User: A lone tryptophan sits on a strand at this site, among loops and helices. The target is a HAD-superfamily subfamily IIA hydrolase (TIGR01457) from Actinomycetota.

Target: MEASFFSGHDALLCDLDGVVYAGAGAIAGAVETLHELTERGVPVAFVTNNASRSPQSVAEHLAELGITATAEQIFGAAAAGVRLLQGMELPPGSAVLVIGSDYLRGLVSEAGFRVVSRADEQPAAVIQGFDPSVGWADLAQAAYAIQAGAVWVATNTDLTIPRAEGIAPGNGSLVQAVSQATGVIPPAAGKPQPLLFQWAAEQLGAQRPLVVGDRLDTDILGGNRAGFTTALVLTGVDSRESAAAVPQDQRPQVIVQSLDELLGERS

Starting minibinder: SLIREFEELIRELEQIDDPEFKRMLRSYKARDAKWKRRFRRLREEGGSPEEAEELMMRYRAFLKQFLMDVPILIERKAQ

Structure prediction before any mutation:
């Protein structure tokens, strides 16, 4: 007998920012909901476009908010980017130019690639993720490698990222800079592409997962593309009004005020 | 084959009167020409079977990249 919740769904695929927490604090009802699903034996995966934090770091942050989670429950764009790279069937041990964090470099190395930093090392691929250390020179090296024939993967294409000092350019804005130089566009692993949701559902063994998020153009679109039921929570970016104004593929099946409303329907 | 799909899609895109499609097409054609020069050089210098296989795997990845990029660009233009 499989545990289920909300109209018979057997797992939750849950966004973090705007759903579970905002800034330093948990969103009302989030901790209680996640604890109740755990008591019911309903698997939960956390799905994030962040490519610079390890799953362990994310799990530690959740623990500080009173949420018991393991690194295995965290599905991030960095690891998804490496999965997309692996699907390109490059020669074993290929050189890969990494633009991004040390965490991303580690994942690429663990996947059996040789990490390089310059185009004259003739990389077979470029993988690009967000990190505050990425500068113009790094983007130039990516552009040179791509023009010389390297394939190109982005972890995600979010155009902005909130920081303590304000809204900063996200990975997607830096990807656009490289696109201008090269004339090409990379595939991306992160939301709104379905890969993260499909991967999380596979790892949980979920047959009918529910995707929940606060953003129509990433969470809802990505979940719909994956063929899963999607729920928009109103605790973050998008609203009932914005949901009514978007294309069909960005429309959620369900709109709830907050995460705890998902506990109101049982199998 | 990937090569046939690449060539057919190039011909289709050449008919689209859009600067972004034209720019992408020029980029992929230029990169494809570089691949062809690498294959010629390998033949002329007598490369090993292993070198030939590695070059072909990289070229196939390049062709797959092109086929993935076109739907992305089409989707952006529909907005």
């Amino acid at each position: 007998m499989e545990a289920s919740f909300f109209s018979g769904h057997d797992a939750l695929l849950c966004d973090l920012d705007g759903v579970v927490y905002a800034g330093a604090g948990a969103i009302a009802g989030a901790v209680e909901t996640l604890h109740e699903l755990t008591e019911r034996g309903v698997p939960v995966a956390f799905v994030t476009n962040n490519a610079s934090r390890s799953p362990q770091s994310v799990a530690e942050h959740l623990a500080e908010l009173g949420i018991t989670a393991t690194a295995e429950q965290i599905f991030g764009a960095a690891a998804a980017g490496v999965r997309l790279l692996q699907g390109m069937e490059l020669p074993p041990g290929s050189a890969v130019l990494v633009i991004g964090s040390d965490y991303l470099r580690g994942l690429v190395s663990e996947a059996g690639f040789r990490v390089v930093s310059r185009a004259d090392e003739q990389p077979a691929a470029v993988i690009q993720g967000f990190d505050p250390s990425v500068g113009w020179a790094d983007l130039a090296q990516a552009a040179y490698a791509i023009q010389a024939g390297a394939v190109w993967v982005a972890t995600n294409t979010d155009l902005t990222i909130p920081r303590a000092e304000g809204i900063a350019p996200g990975n997607g804005s830096l990807v656009q800079a490289v696109s201008q130089a090269t004339g090409v566009i990379p595939p991306a692993a992160g939301k709104p592409q379905p890969l993260l949701f499909q991967w999380a559902a596979e790892q949980l063994g979920a047959q009918r997962p529910l995707v929940v998020g606060d953003r129509l153009d990433t969470d809802i679109l990505g979940g719909n593309r994956a063929g899963f039921t999607t729920a928009l929570v109103l605790t973050g970016v998008d609203s009932r009004e914005s949901a009514a104004a978007v294309p069909q593929d960005q429309r959620p099946q369900v709109i709830v005020q907050s995460l705890d409303e998902l506990l109101g329907e049982r199998s | 084959s990937l090569i046939r799909e690449f060539e057919e899609l190039i011909r289709e895109l050449e008919q689209i009167d859009d600067p972004e499609f034209k720019r992408m097409l020029r980029s992929y054609k230029a990169r494809d020409a570089k691949w062809k020069r690498r294959f010629r050089r390998l033949r002329e210098e007598g490369g090993s079977p292993e070198e030939a296989e590695e070059l072909m795997m990289r070229y196939r990845a390049f062709l797959k990249q092109f086929l993935m990029d076109v739907p992305i660009l089409i989707e952006r233009k529909a907005q």

How do they meet?

Reply: Every structure and outcome here is computed, with nothing measured. Binder helix 2 hydrogen-bonds to the target backbone around Ala148 and Thr182, while helix 3 reaches target Pro91, Trp152, Ile185 and Arg225. Residues numbered up to 79 below are the binder's, and higher ones are the target's. Each trial modifies the reference, the best design so far.

User: What happens with lysine in place of Arg38 and tyrosine in place of Ala61?

Reply: A large predicted loss, with no reliable placement of the binder. Arg38 normally bonds to target Ala148's backbone, and Ala61 lies near Met88, Leu90 and Val151. Tyrosine may be too bulky there, though neither substitution is isolated.

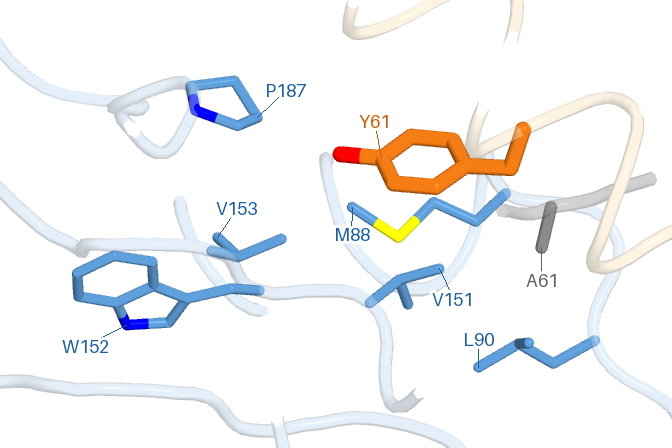
Tyrosine (orange) in place of Ala61 (gray), with target Met88, Leu90 and Val151 (blue). Here and below, any dashes link polar atoms that lie close in one sampled model; the text counts only contacts that most of the models share.

User: Arginine in place of Lys34 and leucine in place of Arg76?

Reply: Computed binding goes down. Arg34 keeps the backbone bond to target Gln147 and adds contact with Ala148, but position 76 leaves Ile185. Binder Glu75 also loses its salt bridge to Arg225, so weakening along helix 3 may dominate.

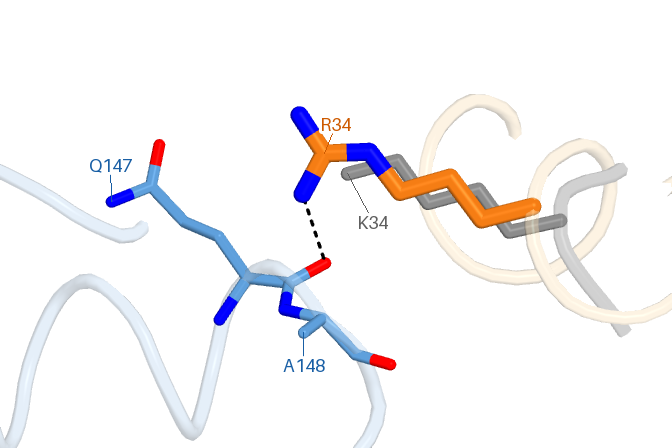
Arginine in place of Lys34, with target Gln147 and Ala148.

User: Serine in place of Arg23 and valine in place of Ile72?

Reply: The modelled interface deteriorates. Position 23 gives up backbone bonds to target Ser179 and Gln180, and position 72 no longer rests against Ile185 and Pro187. Both replacements probably lack reach.

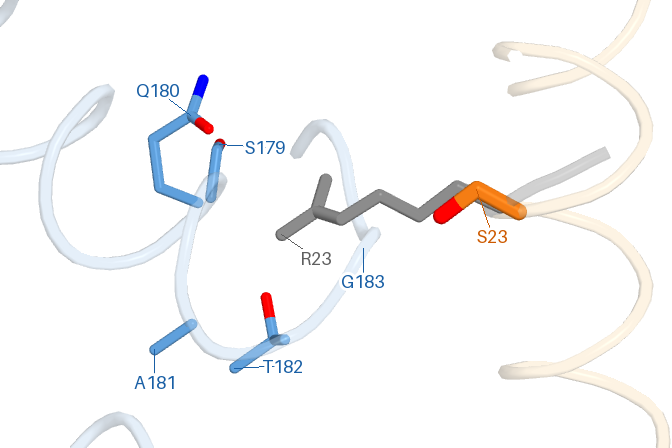
Serine in place of Arg23, with target Ser179, Gln180 and Gly183.

User: Glutamate in place of Leu2 and leucine in place of Met24?

Reply: Computed binding is about level, so the reference stays. Position 2, on helix 1, makes no lasting target contact either way. Leu24 gains packing against target Val184, while binder Arg76 leaves Ile185.

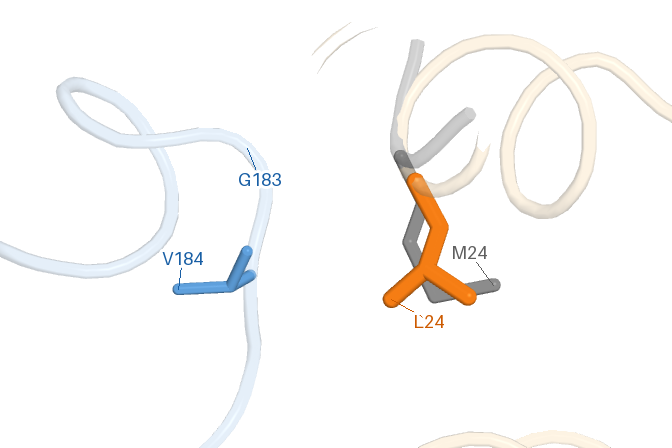
Leucine in place of Met24, with target Gly183 and Val184.

User: Aspartate in place of Ser27 and leucine in place of Glu75?

Reply: The predicted loss is large, and the binder's position becomes uncertain. Aspartate cannot donate a hydrogen bond to target Thr182's backbone as serine can, and leucine cannot form the salt bridge with Arg225. Either could be responsible.

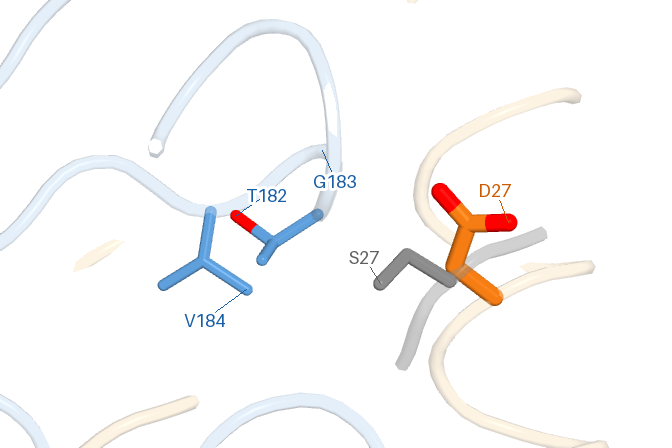
Aspartate in place of Ser27, with target Thr182 and Gly183.

User: Methionine in place of Arg38 and asparagine in place of Gln65?

Reply: This pair brings a predicted loss. Asn65 preserves the backbone bond to target Trp152 and adds contact with Met88, but Met38 lacks arginine's donor groups and releases Ala148. That and polar contacts lost elsewhere, including the Arg225 bridge, may outweigh the new packing.

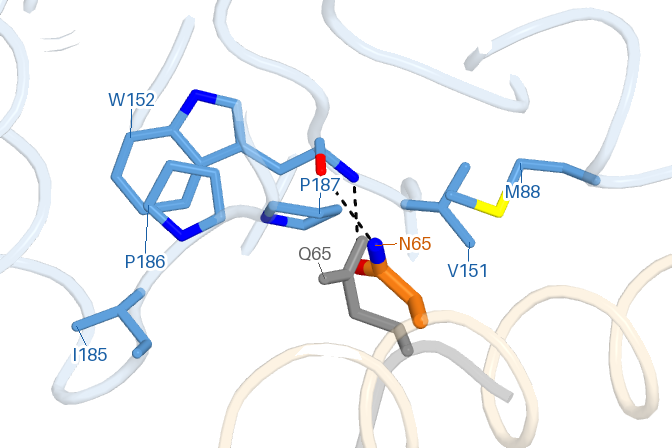
Asparagine in place of Gln65, with target Met88, Val151 and Trp152.

User: Histidine in place of Arg23 and serine in place of Asp69?

Reply: Computed binding goes up sharply, and both substitutions enter the reference. Ser69 adds a backbone hydrogen bond to target Ile185, where aspartate only packs, and binder Tyr28 gains one too. His23 drops arginine's bonds and just grazes Gly183. A small neutral hydroxyl plausibly suits this hydrophobic loop better than a carboxylate, but the credit belongs to the pair.

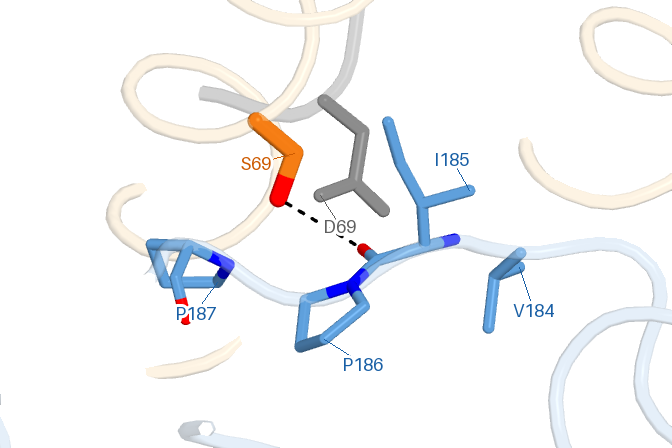
Serine in place of Asp69, with target Val184, Ile185 and Pro187.

User: Glutamine in place of Lys64 and valine in place of Met68?

Reply: The modelled interface deteriorates. Lysine's salt bridge to target Glu89 and backbone bond to Gly87 disappear. Methionine spans Leu84, Met88 and Pro187, whereas valine only brushes Pro187, apparently too short to cover this nonpolar patch.

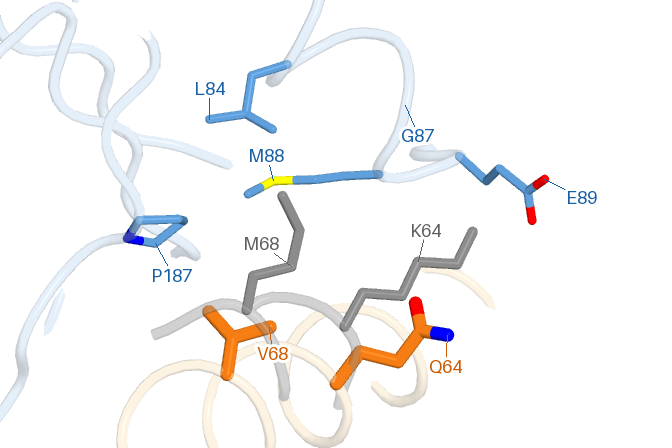
Glutamine in place of Lys64 and valine in place of Met68, with target Met88, Glu89 and Pro187.

User: Valine in place of Ala61 and arginine in place of Glu75?

Reply: Computed binding goes down steeply, leaving no dependable arrangement. Branched valine may crowd target Met88 and Leu90, where alanine fits, and arginine would put a positive charge opposite Arg225.

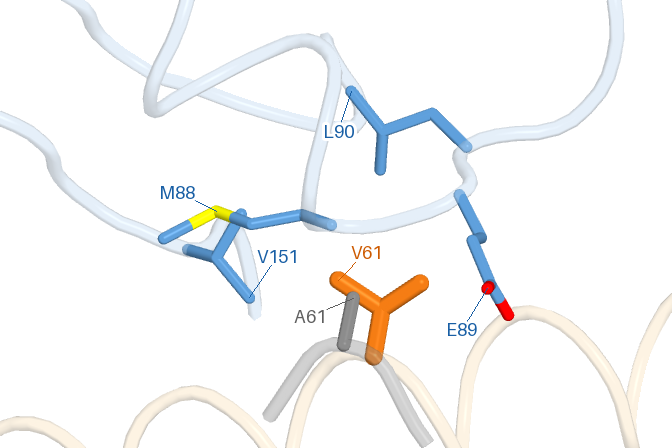
Valine in place of Ala61, with target Met88 and Leu90.

User: Glutamine in place of Arg38 and methionine in place of Phe62?

Reply: A predicted loss follows. Glutamine seems too short to keep the bond to target Ala148's backbone. Position 62 only skims Val151 with either side chain.

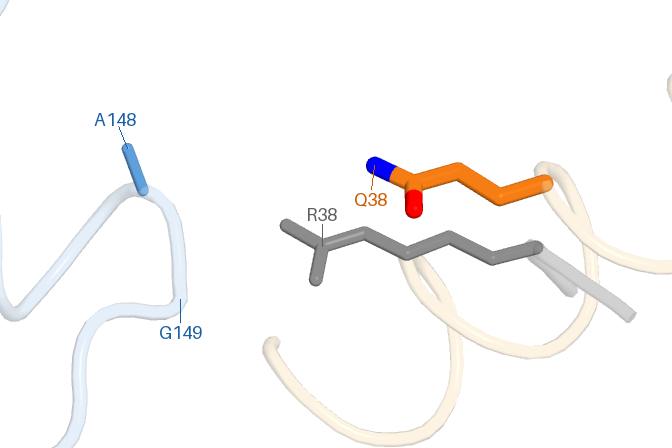
Glutamine in place of Arg38, with target Ala148 and Gly149.

User: Valine in place of Lys34 and histidine in place of Gln65?

Reply: The modelled interface improves, making this the reference. His65 keeps glutamine's backbone bond to target Trp152 and its packing against Val151, Trp152 and Pro187, while Val34 remains peripheral. Binder Ser27 and Trp35 regain contacts as Tyr28 loses its own, so the contacts offer no clear explanation.

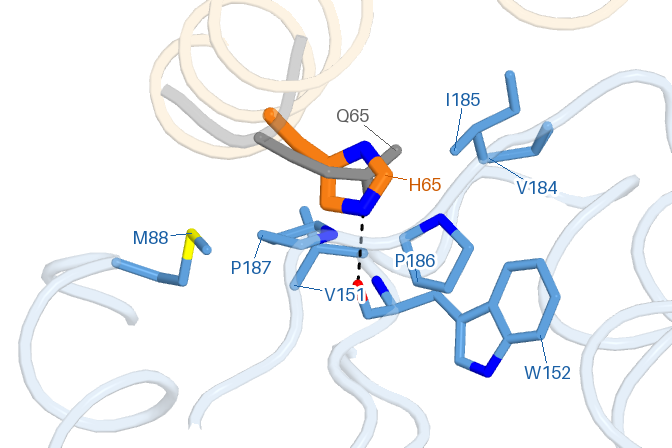
Histidine in place of Gln65, with target Val151, Trp152 and Pro187.

User: Methionine in place of both Glu54 and Arg58?

Reply: Computed binding holds about steady, and neither is carried forward. Both positions still lie against target Pro91, and position 58 against Ala124. Side-chain carbon seems to matter more here than charge.

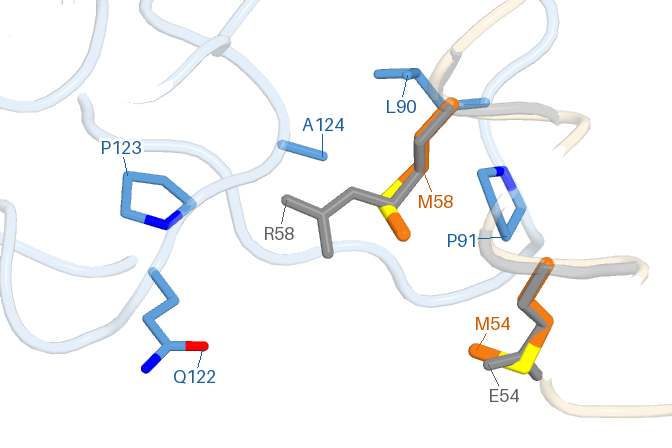
Methionine in place of Glu54 and Arg58, with target Pro91 and Ala124.

User: Glutamate in place of Arg4 and leucine in place of Phe62?

Reply: The result is a predicted loss, which the contacts do not explain. Position 4 stays off the interface, and position 62 still only grazes target Gly149 and Val151.

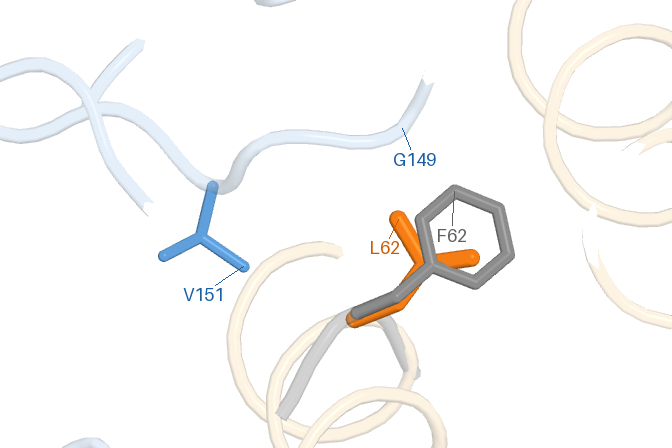
Leucine in place of Phe62, with target Gly149 and Val151.

User: Glutamate in place of Arg31 and asparagine in place of Arg58?

Reply: The modelled interface deteriorates severely, with no trustworthy binding position. In the reference, Arg31 lies against target Gln147 and Val184, and Arg58 against Pro91 and Ala124. Shorter side chains may forfeit that packing, and glutamate may suit the nearby backbone carbonyls poorly.

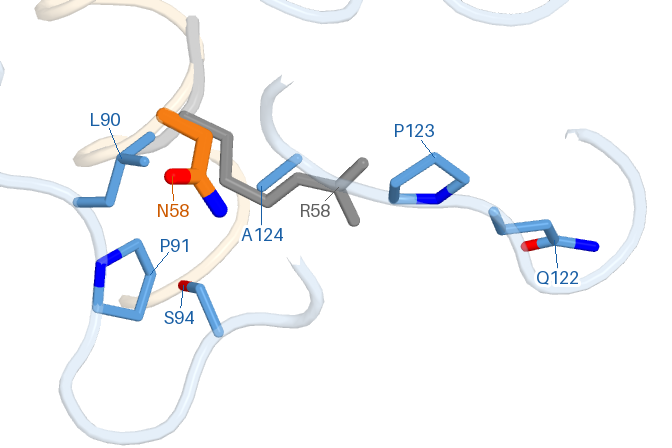
Asparagine in place of Arg58, overlaid on the reference's pose, with target Pro91 and Ala124.

User: Valine in place of Ile72 and aspartate in place of Glu75?

Reply: A large predicted loss, although each side chain sheds just one carbon. Val72 keeps target Ile185 but loses Pro187, and Asp75 no longer pairs with Arg225. Matching charge or hydrophobicity appears insufficient without length.

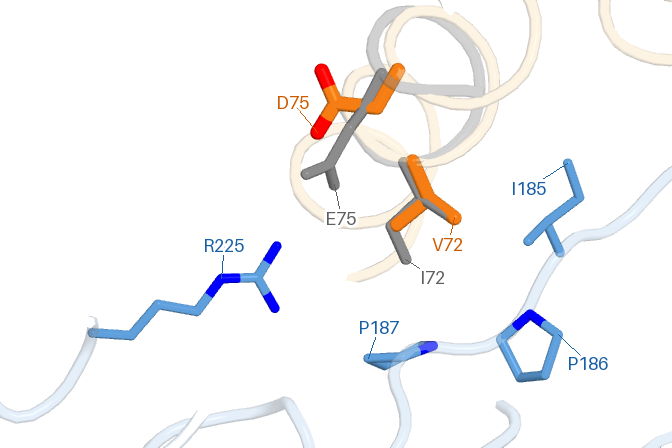
Valine in place of Ile72 and aspartate in place of Glu75, with target Ile185, Pro187 and Arg225.

User: Alanine in place of both Ser27 and Val34?

Reply: Computed binding goes down. Ala27 still meets target Gly183 but has no hydroxyl for Thr182's backbone, a plausible cost. Ala34 also loses valine's faint contact with Gln147 and Ala148.

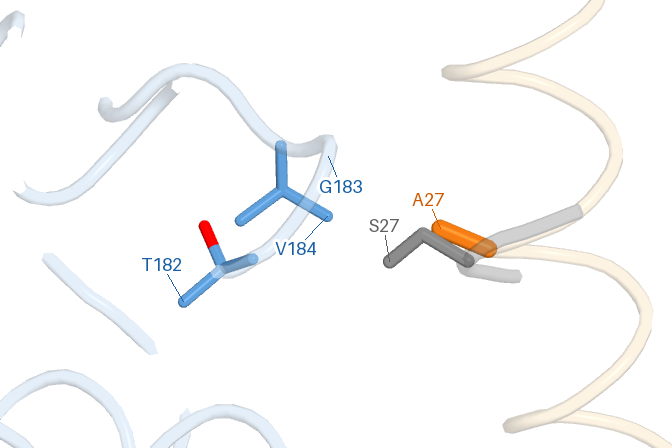
Alanine in place of Ser27, with target Thr182 and Gly183.

User: Aspartate in place of Val34 and alanine in place of Met68?

Reply: Here the modelled interface deteriorates. Asp34 makes no lasting contact, and Ala68 retains target Pro187 but loses Met88. As with valine at 68, reduced nonpolar coverage may contribute.

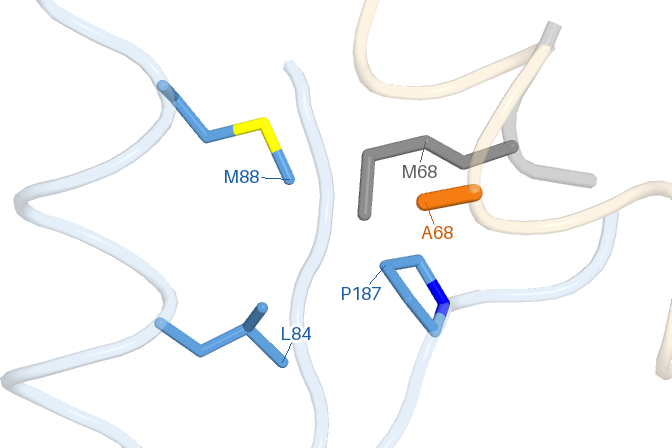
Alanine in place of Met68, with target Leu84, Met88 and Pro187.

User: Which design is best overall?

Reply: The one carrying His23, Val34, His65 and Ser69, a large predicted gain over the start with a confidently modelled interface.

Its sequence: SLIREFEELIRELEQIDDPEFKHMLRSYKARDAVWKRRFRRLREEGGSPEEAEELMMRYRAFLKHFLMSVPILIERKAQ

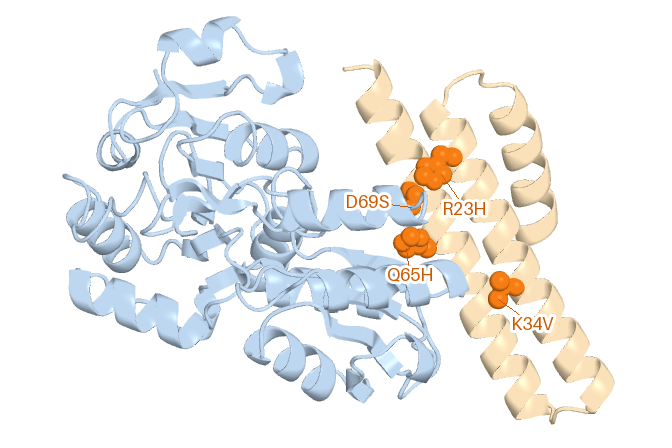
The final complex, with the target pale blue, the binder pale orange and substituted side chains as orange spheres.

User: What does this target want from a binder?

Reply: The predictions favor side chains that hydrogen-bond to its backbone: binder Ser27 to target Thr182, Arg38 to Ala148, Lys64 to Gly87, His65 to Trp152 and Ser69 to Ile185. They also favor nonpolar reach, with Met68 spanning target Met88 and Pro187, and Ile72 covering Ile185 and Pro187. Binder position 61 does best small, 31 as arginine, and 75 as a glutamate long enough to meet Arg225. Positions 54 and 58 tolerate methionine together against Pro91.

They disfavor bulk at 61, acids at 27 or 31, replacing Glu75, and shortening 38, 68 or 72. Because every substitution comes paired with another, each single-position preference remains an inference.